The target is Cytochrome C from Desulfuromonadales.

Target sequence: MNKSILFFSLFFLLAVQGQANEAPSLSLGKTLFESTELGSKGKSCQTCHSQGKGLDMIGDFNDEELKDIINACLRDALGGKLISVESQEMVALLAYVRKFQKR

Starting minibinder sequence: SVQETRRRIAKWLLKVLLQFSEDNGAPQKVLDAVKKMIKFLEGIKEDSDEKDRQFKELLEKEYEEIKDDMSEDAKMIMAVAARFA

Co-folded model of the target and the binder:
Amino acid sequence: MNKSILFFSLFFLLAVQGQANEAPSLSLGKTLFESTELGSKGKSCQTCHSQGKGLDMIGDFNDEELKDIINACLRDALGGKLISVESQEMVALLAYVRKFQKR
Amino acid sequence: SVQETRRRIAKWLLKVLLQFSEDNGAPQKVLDAVKKMIKFLEGIKEDSDEKDRQFKELLEKEYEEIKDDMSEDAKMIMAVAARFA
């Protein structure tokens, strides 16, 4: 899983041997999904979607629709601010959320 | 169509709300209200401004009847669903 590597490691490399093997966007996505700091209410995506509940049914939504849904949850459920649909954070959240879908 | 996409999103969010409410032991009146809203959306066969208006009215009415029996987390899910009504 360590397909990533870092570039300031030079060329080598560093050091990469013992690092987490998840893709970086999935790790960031998990951190954001569990974070209670995205909004103003002290809640996170995981508060309502613990263990991915309800996310098994999202396969019928394309990426644009799901990003809009994520932003609606951030603003209207968590009391946070919208994030750019092109941002690294949105891409990471989308990738993490899709891990729970059943198709 | 945009109307159909919004109904699909609202229906999914109400199903999330139903599952959350069942898992957390919500009173039957909450479960019945959420099921009623899901059933209304499932009965819409074609885009209709009147059906969309009726759904918004149903959602508002049912929420006012159950909000005092909902957890704050359930209200969060409901708020997102209402965005798409």

Every structure and outcome described here is a computed prediction, and none is a measurement.

Once F20R+V80L is introduced in the first round, the predicted interaction weakens greatly, and the starting design stays. The binder's Phe20, in helix 1, had rested against the target's Cys48, while Val80, in helix 4, sat among the target's Ala72, Cys73, Asp76 and Ala77. The variant cannot be placed reliably, so its contacts are unknown. Arginine may suit a nonpolar contact poorly, or leucine may crowd a snug site.

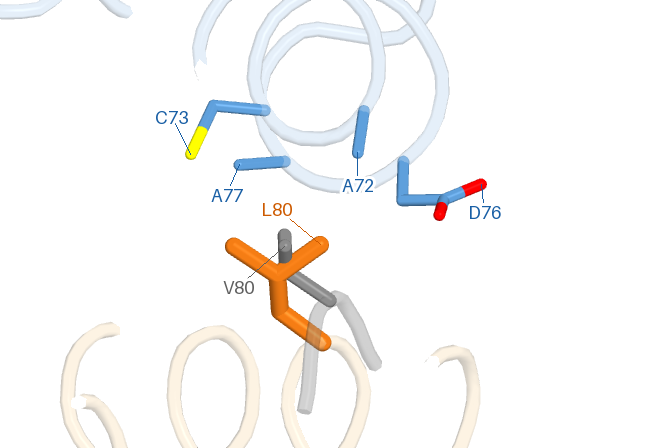
V80L beside target Ala72, Cys73, Asp76 and Ala77, with the old side chain gray, the new one orange and target residues blue. Here and below, any dashes link polar atoms that lie close in one sampled model; only those that persist from model to model count as bonds in the text.

Calculations indicate that M76F+F84N strongly disfavors complex formation. In helix 4, the binder's Met76 had lain against the target's Lys43 and Ala77, and Phe84 against the target's Ala72. No dependable arrangement emerges. A rigid ring replaces a flexible chain and a small polar amide replaces a ring, so either contact could suffer.

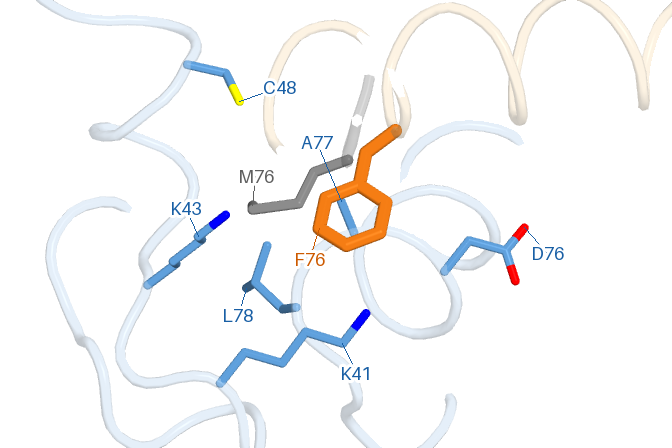
M76F near target Lys41, Lys43, Cys48, Asp76, Ala77 and Leu78.

D73R+A79I likely hinders binding severely. The binder's Asp73 had formed a salt bridge with the target's Lys43, and its helix 4 neighbor Ala79 only grazed the target's Asp76. The new geometry is uncertain. Placing a positive charge beside lysine is a plausible cost, though the bulkier isoleucine may contribute.

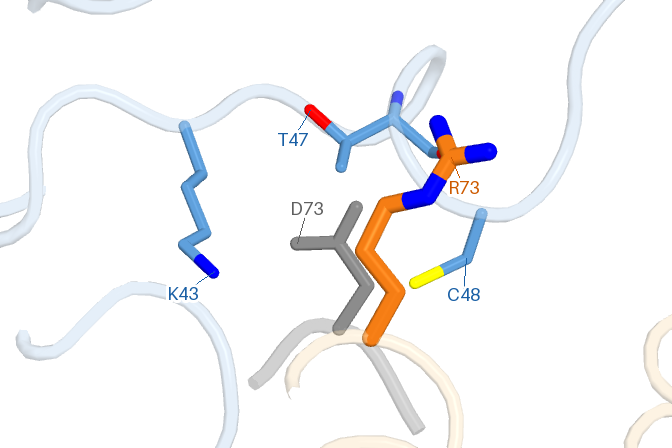
D73R near target Lys43, Thr47 and Cys48.

With R8V+F20V, the modelled interaction weakens. The binder's Arg8, in helix 1, had hydrogen-bonded to the backbone of the target's Asp60, leaned on Phe61 and formed a salt bridge with Glu65. Valine can supply neither polar interaction, and at position 20 it may fall short of the target's Cys48. These remain inferences, since the variant has no trustworthy placement.

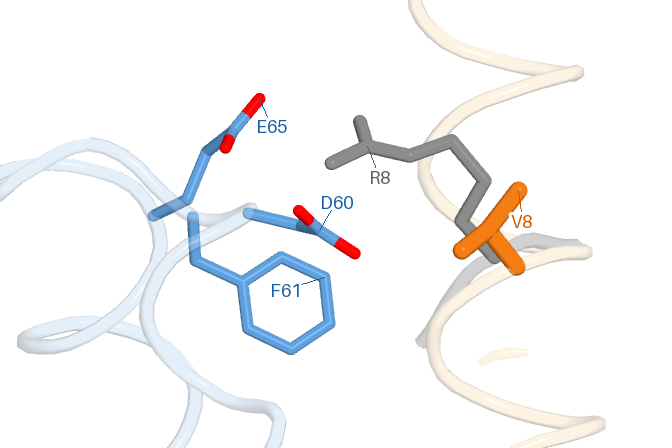
R8V near target Asp60, Phe61 and Glu65.

Calculations suggest that W12F+M76K works heavily against the complex. The binder's Trp12, in helix 1, had donated a hydrogen bond to the backbone of the target's Gly54 while nestling among Leu55, Met57, Ile58, Phe61 and Ile69. Phenylalanine lacks that donor, and lysine at binder position 76 would bring positive charge toward the target's Lys43. The binding mode is unresolved, and either change could be responsible.

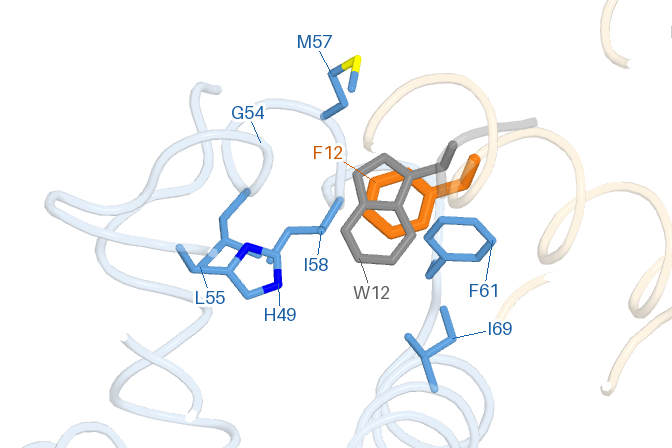
W12F among target His49, Gly54, Leu55, Met57, Ile58, Phe61 and Ile69.

Q19E likely leaves complex formation about the same, so the starting design stays. The binder's Gln19, in helix 1, had skimmed the target's Lys53 and Gly54. Glutamate settles against Lys53, and the binder's Arg83 fits closer against the target's Asp76. A negative charge near lysine seems attractive, but no salt bridge appears, which may explain the lack of benefit.

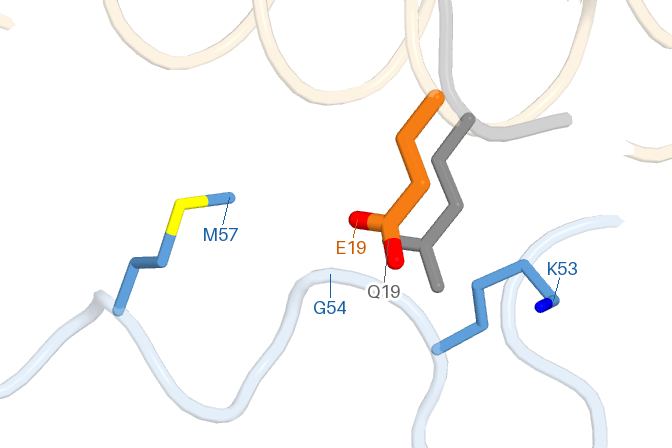
Q19E near target Lys53, Gly54 and Met57.

Once W12Y+N24H is introduced, the predicted interaction strengthens, and this becomes the best design so far. The binder's Tyr12 keeps the hydrogen bond to the target's Gly54 and contacts with Met57, Ile58 and Phe61, while giving up Leu55 and Ile69. Binder position 24, in helix 1, has no persistent contact before or after, and Arg83 again moves against the target's Asp76. An aromatic ring bearing a donor seems to suit position 12, but the contacts do not explain the gain, and neither change can take sole credit.

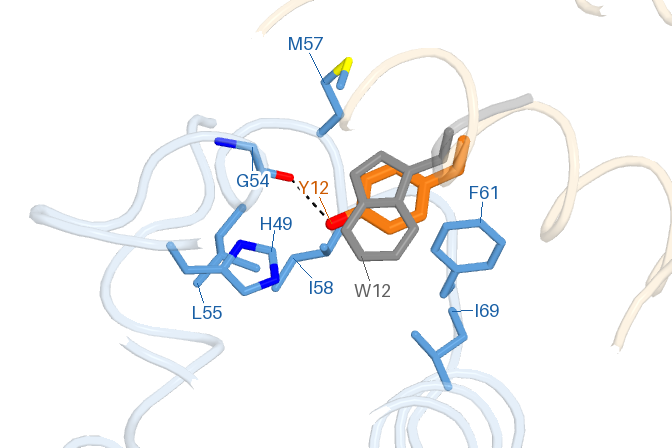
W12Y among target His49, Gly54, Leu55, Met57, Ile58, Phe61 and Ile69.

Calculations indicate that K15Q+M76F, made on this new design, strongly disfavors binding. In helix 1, the binder's Gln15 meets the target's Met57 more fully than lysine did. Phe76 keeps methionine's contacts with the target's Lys43 and Ala77 and adds Lys41, so lost contacts are not the explanation. Both variants carrying M76F fare badly, hinting that the ring fits awkwardly, although it is never tested alone.

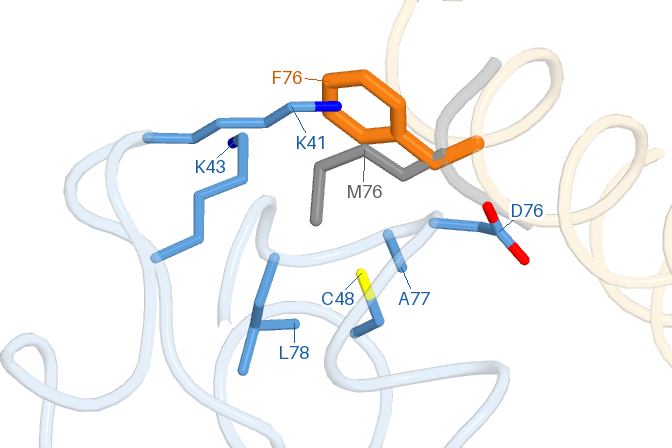
M76F beside target Lys41, Lys43, Cys48, Asp76, Ala77 and Leu78.

M76R+I77V likely impairs complex formation greatly. The binder's Arg76 still reaches the target's Ala77 but puts its charge near Lys41 and Lys43. Next door in helix 4, shortening Ile77 to valine removes a contact with the target's Cys48, and the binder's Arg83 loses its close fit against Asp76 of the target. Repulsion and poorer packing may both contribute.

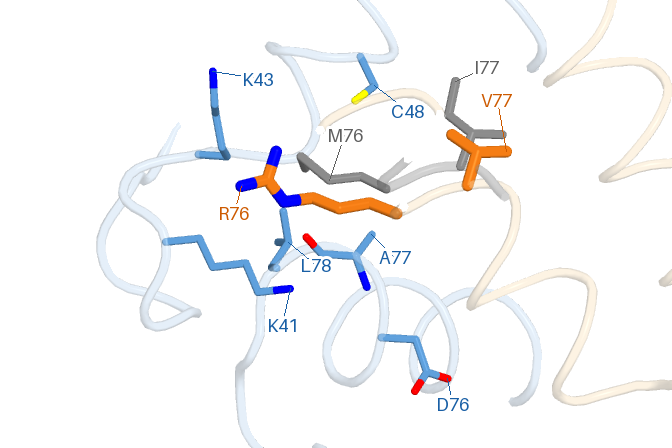
M76R and I77V near target Lys41, Lys43, Cys48, Asp76, Ala77 and Leu78.

With F20A+A79Y, the modelled interaction weakens sharply. The binder's Phe20 only brushes the target's Cys48 in the best design so far, but alanine loses even that, and the binder's Ile77 also parts from Cys48. Tyr79, despite its size, merely grazes the target's Asp76, as alanine did. The phenyl ring may support the packing around Cys48 more than its light contact suggests.

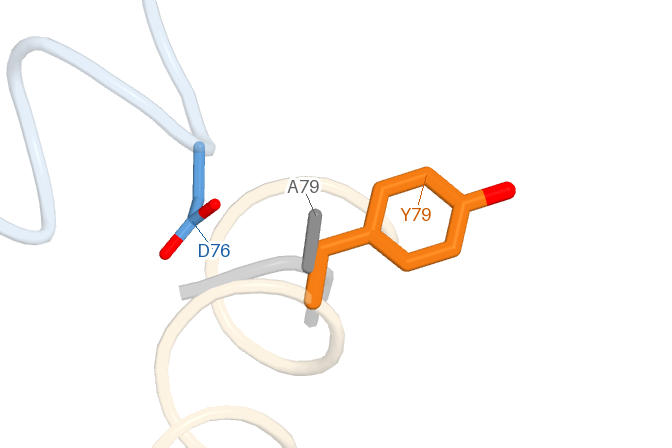
A79Y beside target Asp76.

Calculations indicate that A81V favors complex formation, and it joins the best design so far. Neither alanine nor valine at this helix 4 position makes a lasting contact with the target, so the contacts offer no explanation. The larger nonpolar side chain might steady the binder's own fold.

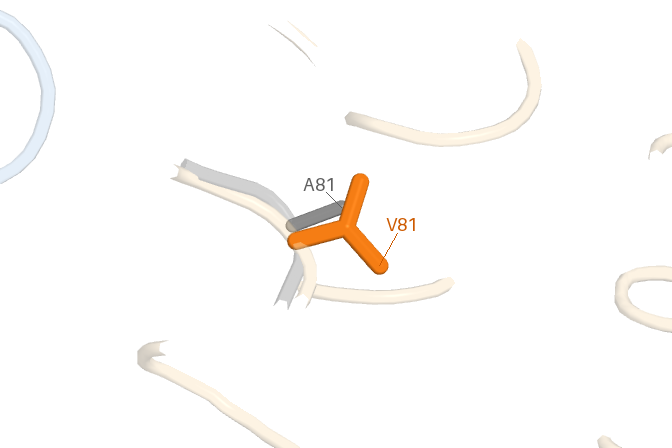
A81V, with no target residue close enough to be drawn.

R83K likely disfavors binding. The binder's Arg83, in helix 4, had lain against the target's Arg75 and Asp76, forming a salt bridge with the aspartate. Lysine escapes the like charge of Arg75 and still touches Asp76, but the bridge is gone. This single change suggests that arginine's reach and broad charged tip are worth more than the nearby repulsion costs.

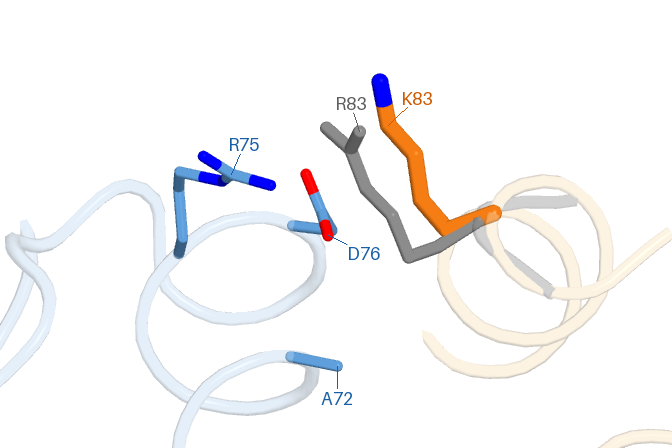
R83K near target Ala72, Arg75 and Asp76.

Once L17A+Q19E is introduced, the predicted interaction strengthens, and both changes are carried forward. Binder position 17, in helix 1, stays clear of the target. Glu19 trades faint contacts with the target's Gly54 and Met57 for a firmer one with Lys53, though it approaches the like-charged Asp56. The binder's Phe20 gains contact with the target's Lys53 and Met76 with Cys48, while Asp73 loses its salt bridge to Lys43. Q19E alone was neutral on the starting design, so the gain may involve L17A or the changes adopted since.

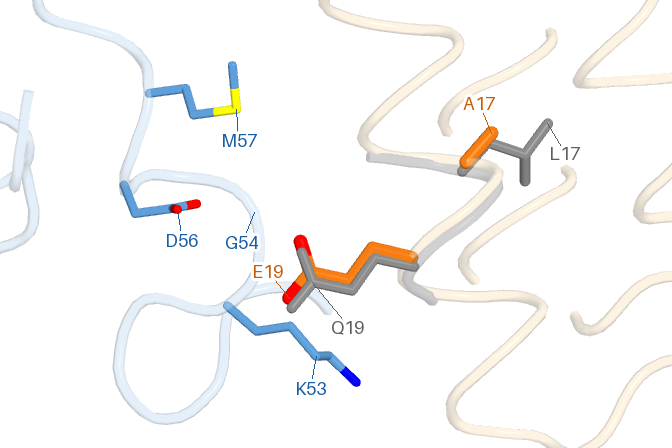
Q19E and L17A, shown with target Lys53, Gly54, Asp56 and Met57.

Calculations suggest that R8K+V16K strongly opposes complex formation. The binder's Arg8 had engaged the target's Asp60, Phe61 and Glu65, and Val16, in helix 1, had sat against the target's Gly54. The variant finds no convincing placement. Lysine keeps the charge at position 8 but may not reproduce arginine's hydrogen bonding, while at position 16 it puts a long, charged chain into a compact contact.

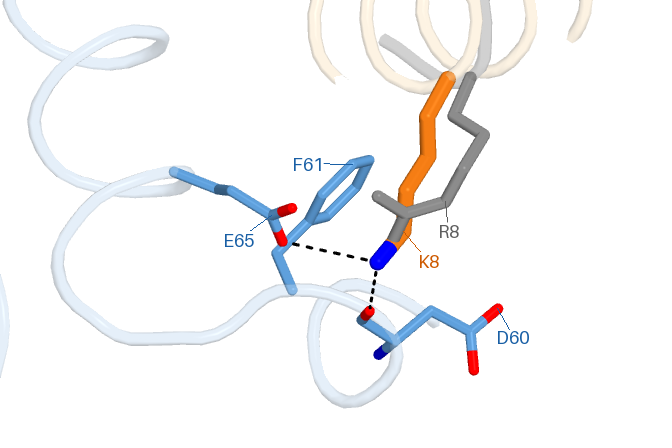
R8K near target Asp60, Phe61 and Glu65.

I9E+F20W likely weakens binding greatly. In helix 1, the binder's Glu9 retains isoleucine's contacts with the target's Phe61 and Ile69, but brings a charge to that nonpolar patch, near the negative Asp68. Trp20 loses the target's Lys53 and scarcely reaches Cys48, which the binder's Asp73 and Met76 also leave. Gains elsewhere, including the restored salt bridge to the target's Lys43, apparently cannot compensate.

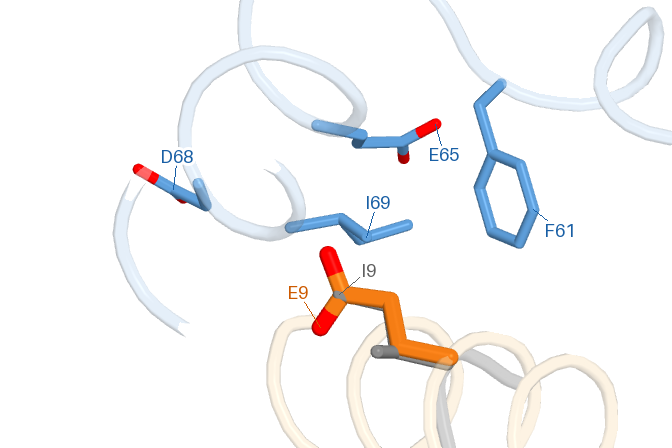
I9E near target Phe61, Glu65, Asp68 and Ile69.

With Y12M+F20E, the modelled interaction weakens sharply. The binder's Met12 keeps the target's Phe61 but loses Ile58 and the hydrogen bond to Gly54. Glu20 forms a salt bridge with the target's Lys53 yet leaves Cys48, as does the binder's Asp73. The new charge pair seems a poor exchange for the two aromatic side chains.

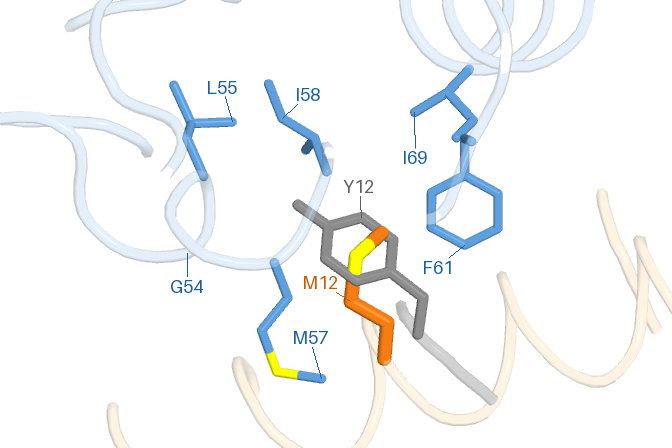
Y12M among target Gly54, Leu55, Met57, Ile58, Phe61 and Ile69.

The best design overall carries W12Y+L17A+Q19E+N24H+A81V. It is predicted to bind far better than the starting design, with a confidently modelled interface.

Final sequence: SVQETRRRIAKYLLKVALEFSEDHGAPQKVLDAVKKMIKFLEGIKEDSDEKDRQFKELLEKEYEEIKDDMSEDAKMIMAVVARFA

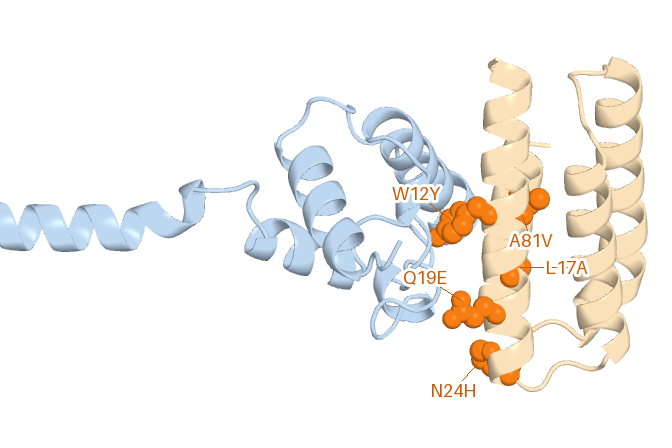
The whole final complex, with the target pale blue, the binder pale orange and side chains that differ from the start as orange spheres.

The predictions favor a binder that holds this target with helices 1 and 4. In helix 1, they favor arginine at position 8 for the target's Asp60 backbone and Glu65, and nonpolar Ile9 against Phe61 and Ile69. Position 12 appears to need an aromatic donor, tyrosine or tryptophan, to reach the target's Gly54. The binder's compact Val16 also meets Gly54, while Phe20, Glu19 and Asp23 gather around the target's Lys53, with Phe20 touching Cys48 and Asp23 supplying the salt bridge.

In helix 4, the predictions favor flexible, uncharged Met76 near the target's Lys43, Cys48 and Ala77, with Val80 and Phe84 against the target's Ala72. Arginine is preferred to lysine at binder position 83 for pairing with the target's Asp76, and valine to alanine at position 81, away from the interface.

The predictions argue against positive charge facing the target's Lys41 and Lys43, charge in the nonpolar contacts, losing the donor at position 12, and replacing Arg8, Phe20 or Met76. Most of these cautions come from paired changes, so they are less certain for any single position.